Engineer: What surface of the target does this nanobody cover? The target is a death domain-containing protein from Amphimedon queenslandica.

Target sequence: MFTVNYFYFLGAEASLKGQGPPTTKCGVQHTELNTSNLIHVLDILKKHRYSGVDYYYLGLRLGLLPGTLDVIEEESKGNVRKGLRKCLTAWLEQADDVKSVGGPTYDTLIQALRDEEAIAVADGIEKGINSKE

Starting nanobody: QVQLQESGGGLVQAGGSLRLSCAASGSPSNPDLFGWYRQAPGKEREFVATIYRKYYTSYADSVKGRFTISRDNAKNTVYLQMNSLKPEDTAVYYCAVKEFRGGHHGKGTTYWGQGTQVTVSS

Folding the sequences together gives this model.
């Protein structure tokens, strides 16, 4: 039963194993992001219609813990856009277990979105970053 | 409203094991997110472990490798297996369910149990 989390974690670690540029699929998908990338991450999520209402669950998939996410939720006072921004900021800062999940990359974001059944959003982002939309 | 009842706490010697249970009842009948938290005397309540849906588990660094969270969805019950217990694990352990209703809030509601005491003697 716990093999799902183990395989997901190993998949994220395999991304860190990468050959460096160029990669087999896309170097930008596996490049580690930081807080200077926050606006681009928010923009691409918006472009592909990610609502943000479930950002708490997305944060869990990205390696954030309830202690961090509960504070973000309380500080955001029900403002979904603010909560999403704070969640992604914590992710880009590699809080909690973010590094262990595979770190802040488009690949880990895309996989987390797929795991949350936001398949169309994940596919759109993957195509967009690979086709230089 | 979700109602939570913890059991399985007690006194145990260092190095021992305990298994906590938390039975959830009420509405909604299939919570996505269960967690265990603990509060030692004079300290703030802290996260211990969470299980999201069936399989996605996360642990505080202080308990990784020693504690295992699991759930039985048919019984709506979550468990915490605590092995290699240390005196610093002494606390009241709380079960929690976090629910996110509809898409318009961005904020969940947390339901707490009454807690069960775990005491680890040296």
């Amino acid at each position: 039963m716990f093999t799902v989390n183990y395989f997901y974690f190993l998949g994220a670690e395999a991304s860190l194993k990468g050959q460096g540029p160029p990669t087999t699929k896309c170097g930008v998908q596996h490049t580690e992001l930081n807080t200077s990338n926050l606006i681009h991450v928010l923009d691409i999520l918006k472009k592909h219609r990610y609502s943000g209402v479930d950002y708490y669950y997305l944060g869990l998939r990205l390696g954030l813990l309830p202690g961090t996410l509960d504070v973000i939720e309380e500080e955001s006072k029900g403002n979904v856009r603010k909560g999403l921004r704070k969640c992604l900021t914590a992710w880009l800062e590699q809080a909690d277990d973010v590094k262990s999940v595979g770190g802040p990359t488009y690949d880990t974001l895309i996989q987390a979105l797929r795991d949350e059944e936001a398949i169309a959003v994940a596919d759109g982002i993957e195509k967009g970053i690979n086709s230089k939309e | 409203q979700v109602q939570l009842q913890e059991s399985g706490g007690g006194l145990v010697q260092a190095g021992g094991s305990l298994r906590l249970s938390c039975a959830a009842s009420g509405s909604p009948s299939n919570p996505d997110l269960f967690g265990w938290y603990r509060q030692a005397p004079g300290k703030e309540r802290e996260f211990v472990a969470t299980i999201y849906r069936k399989y996605y588990t996360s642990y505080a660094d202080s308990v990784k490798g020693r504690f295992t969270i699991s759930r039985d969805n048919a019984k709506n019950t979550v468990y915490l297996q605590m092995n290699s217990l240390k005196p610093e694990d002494t606390a009241v352990y709380y079960c929690a369910v976090k629910e996110f209703r509809g898409g318009h809030h961005g904020k969940g509601t947390t339901y707490w149990g009454q807690g069960t005491q775990v005491t680890v003697s040296s």

Analyst: A largely helical face, with aromatic and aliphatic side chains bordered by acidic ones. Numbering runs sequentially along each chain, with no antibody scheme. The binder's CDR2 lies against target Tyr57, Leu60, Arg61 and Glu116, while CDR3 reaches target Tyr56, Tyr57, Asp70, Glu73 and Glu74. The framework covers target Leu65 and Pro66. All structures and outcomes here are computed, not measured.

Engineer: Does Y52S bind better or worse than the starting design, our incumbent?

Analyst: Worse; predicted binding drops. Binder Tyr52 in CDR2 rests against target Tyr57, Leu60, Arg61 and Glu116, and hydrogen-bonds to that glutamate. Serine keeps only the Tyr57 contact, and the pose shifts. A new salt bridge from binder Lys54 to target Glu117 apparently cannot make up for the ring.

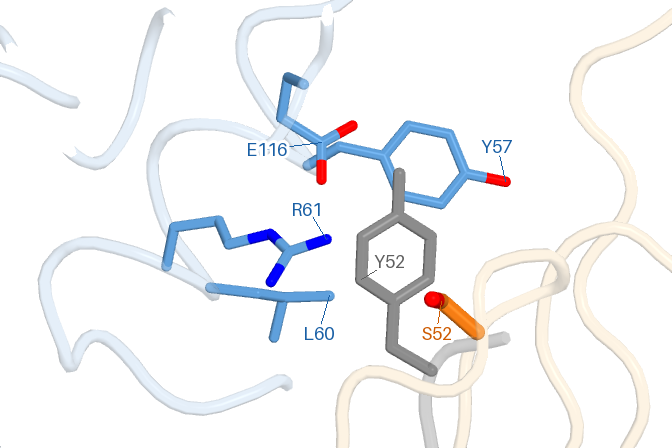
Y52S beside target Tyr57, Leu60, Arg61 and Glu116, with the old side chain gray, the new one orange and target residues blue. Throughout, dashed lines are the polar contacts of just the one model drawn; the text counts only contacts that most of the models share.

Engineer: What is the expected outcome of Y52R?

Analyst: Probably greatly diminished binding. No reliable pose emerges, so the new contacts are unknown. Arginine could pair with target Glu116, but it may be a poor substitute for the ring and would bring positive charge near target Arg61.

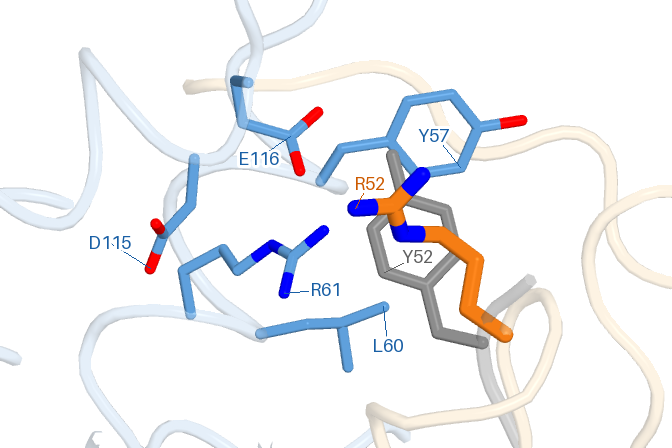
Y52R laid onto the earlier design's pose, with target Tyr57, Leu60, Arg61 and Glu116.

Engineer: How would you describe the impact of R53N/H105L?

Analyst: Strongly negative, most likely. Binder Arg53 in CDR2 sits near the like-charged target Arg61, and His105 in CDR3 only grazes target Gly78 and Val80. Removing a repulsion sounds helpful, yet the model cannot place this variant with confidence. The old contacts don't explain that, and either swap could be responsible.

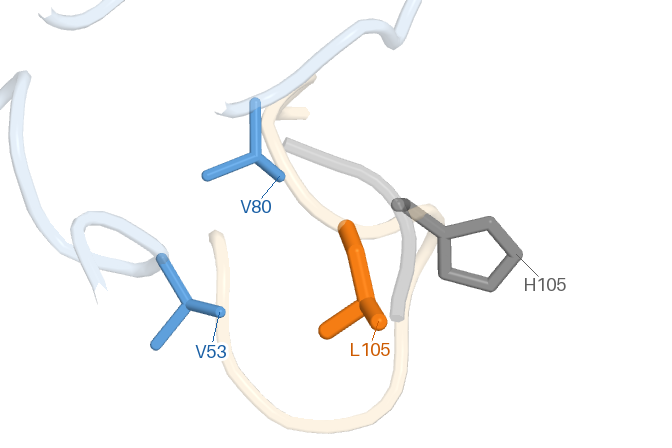
H105L beside target Val53 and Val80.

Engineer: Is Y56T better or worse than the incumbent?

Analyst: Worse, by prediction. The binder's own Tyr56, in CDR2, lies against target Leu60 and Arg61 and hydrogen-bonds to the Leu60 backbone. Threonine offers a hydrogen bond to Arg61 instead, but loses the packing, presumably because it is too small to cover that surface.

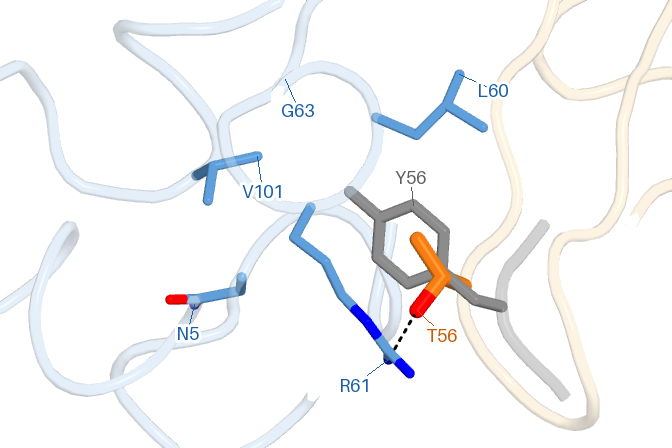
Y56T near target Leu60 and Arg61.

Engineer: What should I expect from K107N?

Analyst: Probably diminished binding. Binder Lys107 in CDR3 leans on target Glu73 and forms a salt bridge with Glu74. Asparagine, shorter and neutral, merely brushes target Glu73, Lys77 and Gly78. This acidic edge seems to suit a long, positive side chain.

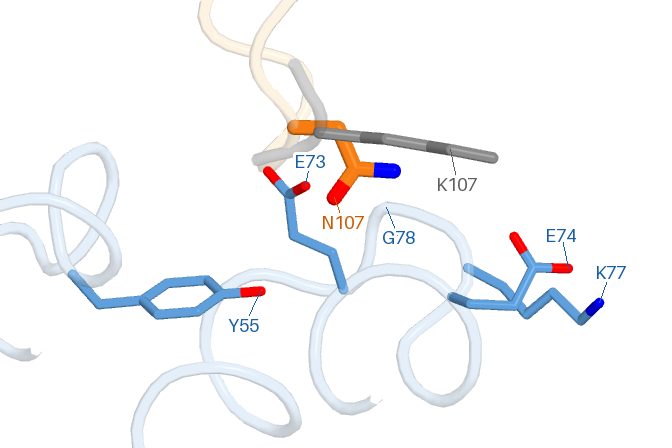
K107N with target Glu73, Glu74, Lys77 and Gly78.

Engineer: What impact does Y59T/G106Q have?

Analyst: Negative, most likely. Binder Tyr59 in CDR2 lightly touches target Leu65 and Asp97, while threonine makes no lasting contact. Gly106 in CDR3 skims the target around Val53, Glu73 and Gly78, while glutamine just reaches Glu73. The pose shifts, and binder Leu33 in CDR1 comes off target Tyr56. That may be the cost, but I can't assign it to either swap.

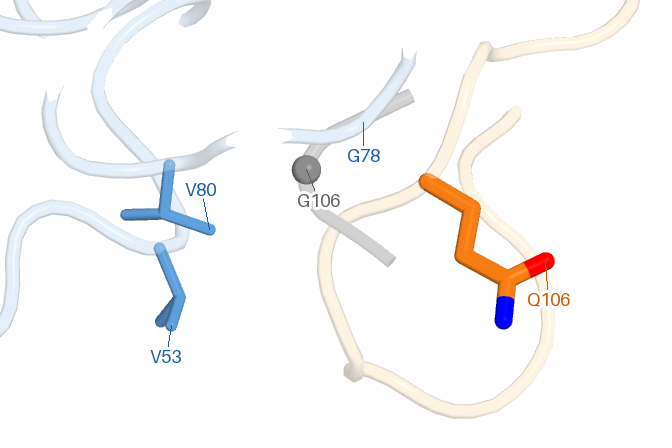
G106Q near target Val53, Gly78 and Val80.

Engineer: Would D32A/G108T bind better or worse?

Analyst: Far worse in the prediction, with no trustworthy pose. Binder Asp32 in CDR1 has only a glancing contact with target Tyr57, and the backbone of Gly108 in CDR3 hydrogen-bonds to target Glu73. Threonine might restrict a loop shape that glycine allows, though losing the aspartate could matter too.

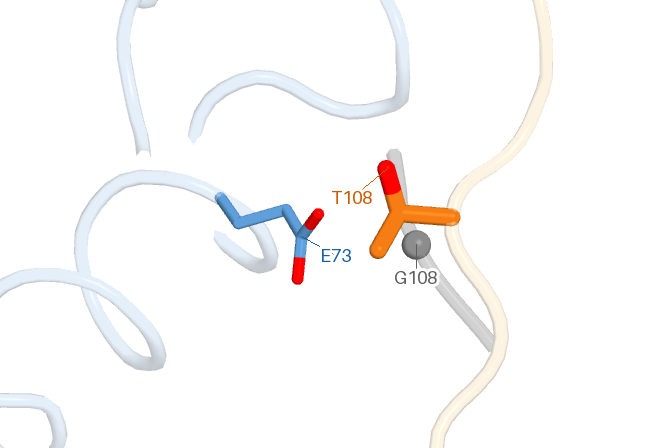
G108T laid onto the earlier design's pose, beside target Glu73.

Engineer: What is the expected outcome of F100K/G103S?

Analyst: Probably improved binding, so this variant becomes the incumbent. In CDR3, binder Phe100 lies against target Tyr56 and Tyr57. Lysine runs along target Asp54 and Tyr57 and forms a salt bridge with Glu116. Binder Gly103 grazes target Val53, whereas serine has no persistent contact.

The pose shifts too. Binder Arg53 gains a salt bridge to target Glu117, and binder Lys98 and Arg101 gain backbone hydrogen bonds to target Tyr57 and Asp54, respectively. In exchange, binder Lys98 loses its salt bridge to target Asp70, and binder Lys107 and Gly108 let go of target Glu73. Better charge pairing is a plausible cause, though this comparison doesn't separate the swaps.

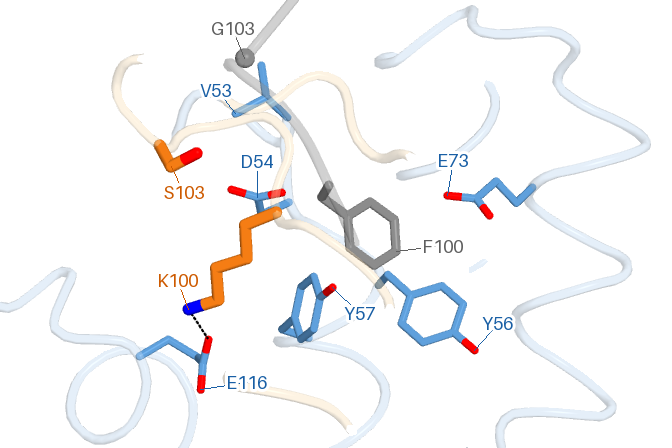
F100K/G103S with target Val53, Asp54, Tyr56, Tyr57 and Glu116.

Engineer: On that background, how would you describe the impact of Y56F?

Analyst: Positive, most likely, and it joins F100K/G103S in the incumbent. Binder Tyr56 here touches target Leu60 and hydrogen-bonds to its backbone. Phenylalanine gives up that bond but lies against both Leu60 and Arg61. Taken with the threonine result, this suggests the ring's packing matters more than the hydroxyl.

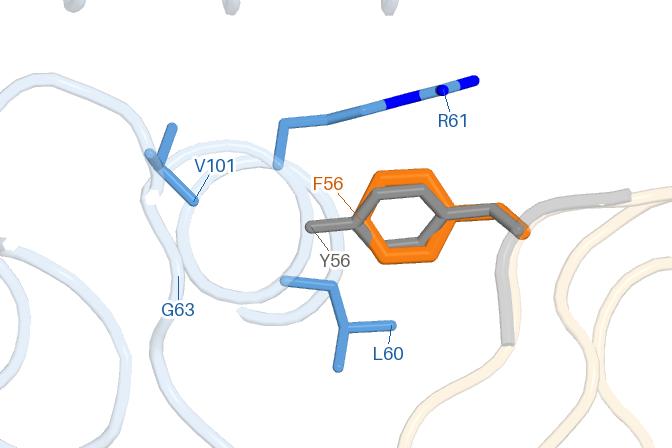
Y56F beside target Leu60 and Arg61.

Engineer: Does K98T bind better or worse than this incumbent?

Analyst: Much worse; predicted binding drops sharply and no dependable pose remains. Binder Lys98 in CDR3 lays its hydrocarbon chain against target Tyr56 and Tyr57 and pairs its charged tip with Glu73. Threonine lacks both the reach and the charge, which may explain the loss.

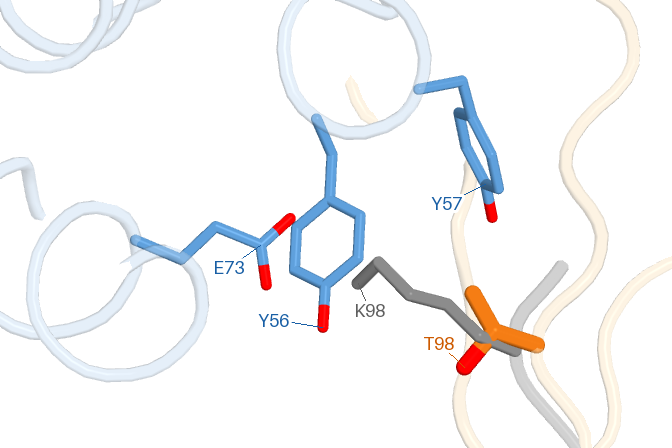
K98T laid onto the earlier design's pose, with target Tyr56, Tyr57 and Glu73.

Engineer: What do you expect from Y52K?

Analyst: Probably much weaker binding. The modelled binder adopts a different pose, with Lys52 against target Val53 and salt-bridged to Asp54. Tyrosine's contacts with target Tyr57, Leu60, Arg61 and Glu116 are gone at this position. As with serine and arginine, the side chain seems unable to stand in for the ring.

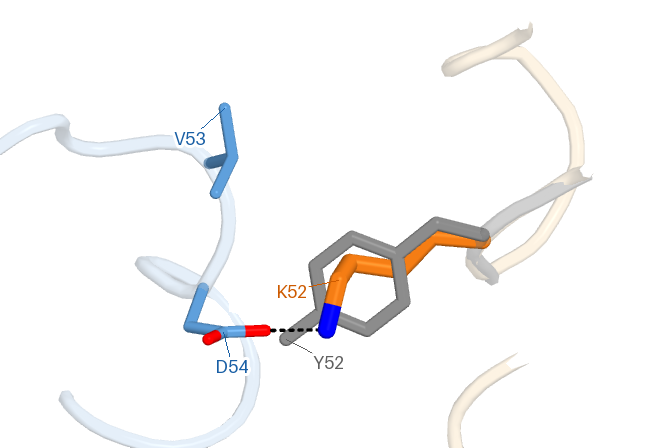
Y52K with the old binder laid onto the new pose, beside target Val53 and Asp54.

Engineer: And the impact of K100I?

Analyst: Negative, most likely. Isoleucine returns to target Tyr56 and Tyr57, as phenylalanine did, giving up the Asp54 contact and the Glu116 salt bridge. The earlier contacts with target Asp70 and Glu73 come back, but binder Arg53 loses target Glu117, and the backbones of binder Arg101 and Gly102 lose their hydrogen bonds to target Asp54. Since binder Ser103 stays in place, this points to Lys100 as supporting the more favorable arrangement.

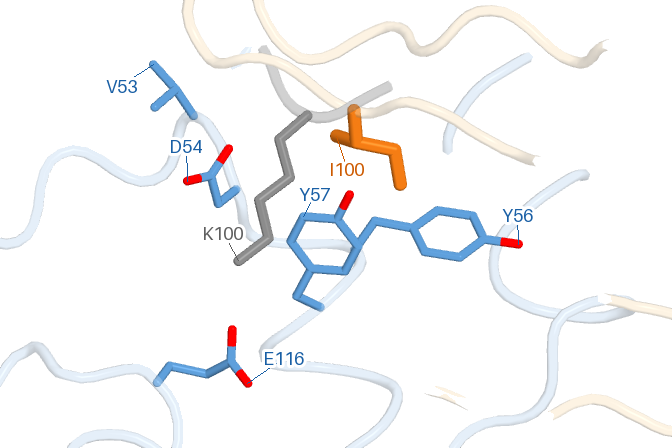
K100I with target Asp54, Tyr56, Tyr57 and Glu116.

Engineer: Is Y52F/H104E better or worse than the incumbent?

Analyst: Far worse, according to the model. Phenylalanine keeps binder Tyr52's packing but cannot hydrogen-bond to target Glu116, which gains a salt bridge from binder Arg53. In CDR3, neither His104 nor its replacement holds a steady contact with the target. The missing hydroxyl may matter, as may added negative charge near an acidic surface, and this variant can't distinguish them.

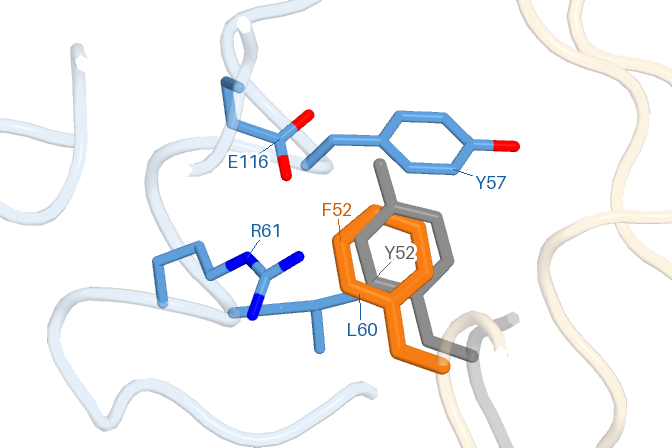
Y52F with target Tyr57, Leu60, Arg61 and Glu116.

Engineer: What is the expected outcome of T50L?

Analyst: Probably unchanged binding, so the incumbent stays. Threonine and leucine at this CDR2 position both rest on target Pro66. With leucine, binder Tyr52 loses its contact with target Leu60, and the extra bulk appears to bring no net benefit.

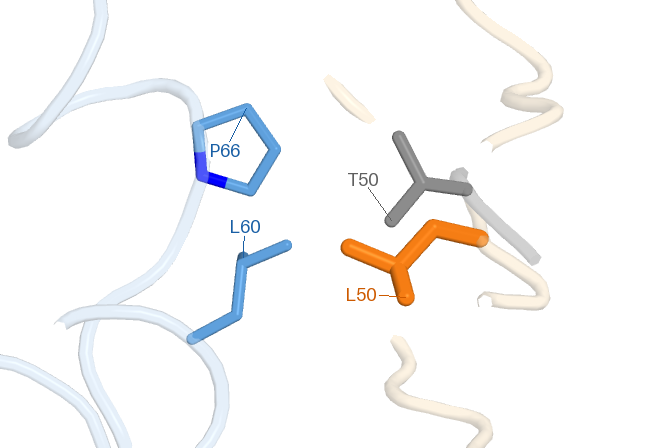
T50L beside target Leu60 and Pro66.

Engineer: How would you describe the impact of K98N?

Analyst: Strongly negative, most likely. Asparagine touches and hydrogen-bonds to target Tyr57, but loses lysine's contact with target Tyr56 and its salt bridge to Glu73. The pose shifts, and binder Arg101 and Gly102 release target Asp54. Like threonine, it suggests that a short, neutral side chain cannot do this job.

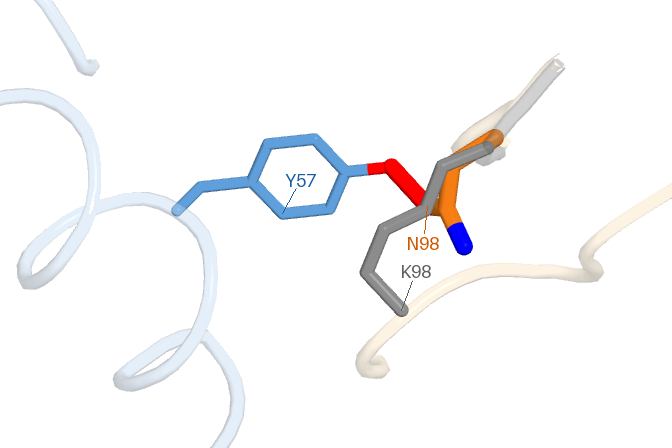
K98N with the old binder laid onto the new pose, beside target Tyr57.

Engineer: Which design comes out best overall?

Analyst: The one carrying Y56F/F100K/G103S. It is predicted to bind far better than the start, with a confidently modelled interface.

Its sequence: QVQLQESGGGLVQAGGSLRLSCAASGSPSNPDLFGWYRQAPGKEREFVATIYRKYFTSYADSVKGRFTISRDNAKNTVYLQMNSLKPEDTAVYYCAVKEKRGSHHGKGTTYWGQGTQVTVSS

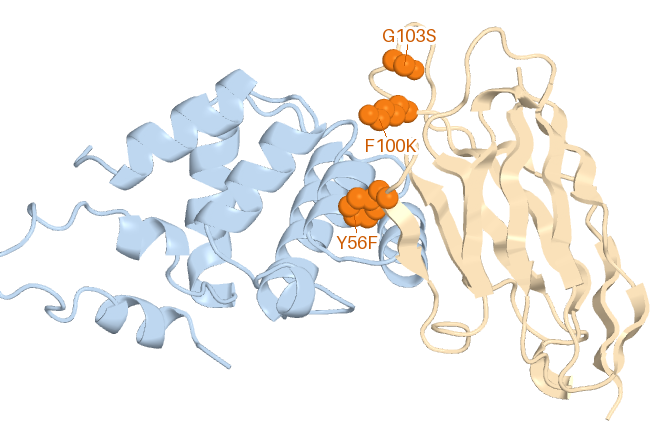
The whole final complex, with the target pale blue, the binder pale orange and the side chains that differ from the start as orange spheres.

Engineer: So what does this target want from a binder?

Analyst: The predictions favor aromatic rings over target Leu60 and Arg61: tyrosine at binder position 52, where it also hydrogen-bonds to target Glu116, and phenylalanine at 56. They favor lysines at binder positions 98 and 100, whose chains lie along target Tyr57 while their tips reach target Glu73 and Glu116, respectively.

Around that core, the modelled CDR3 backbone holds target Asp54, and binder Arg53 and Lys64 pair with target Glu117 and Asp97. Binder Leu33 covers target Tyr56, Tyr57 and Leu60, and binder Phe47 covers target Leu65 and Pro66. Binder position 50 tolerates threonine or leucine.

On the binder, the predictions argue against small or positively charged replacements at 52, threonine at 56, short neutral residues at 98 and hydrophobic ones at 100. They also favor keeping Lys107, though that evidence comes from the starting pose.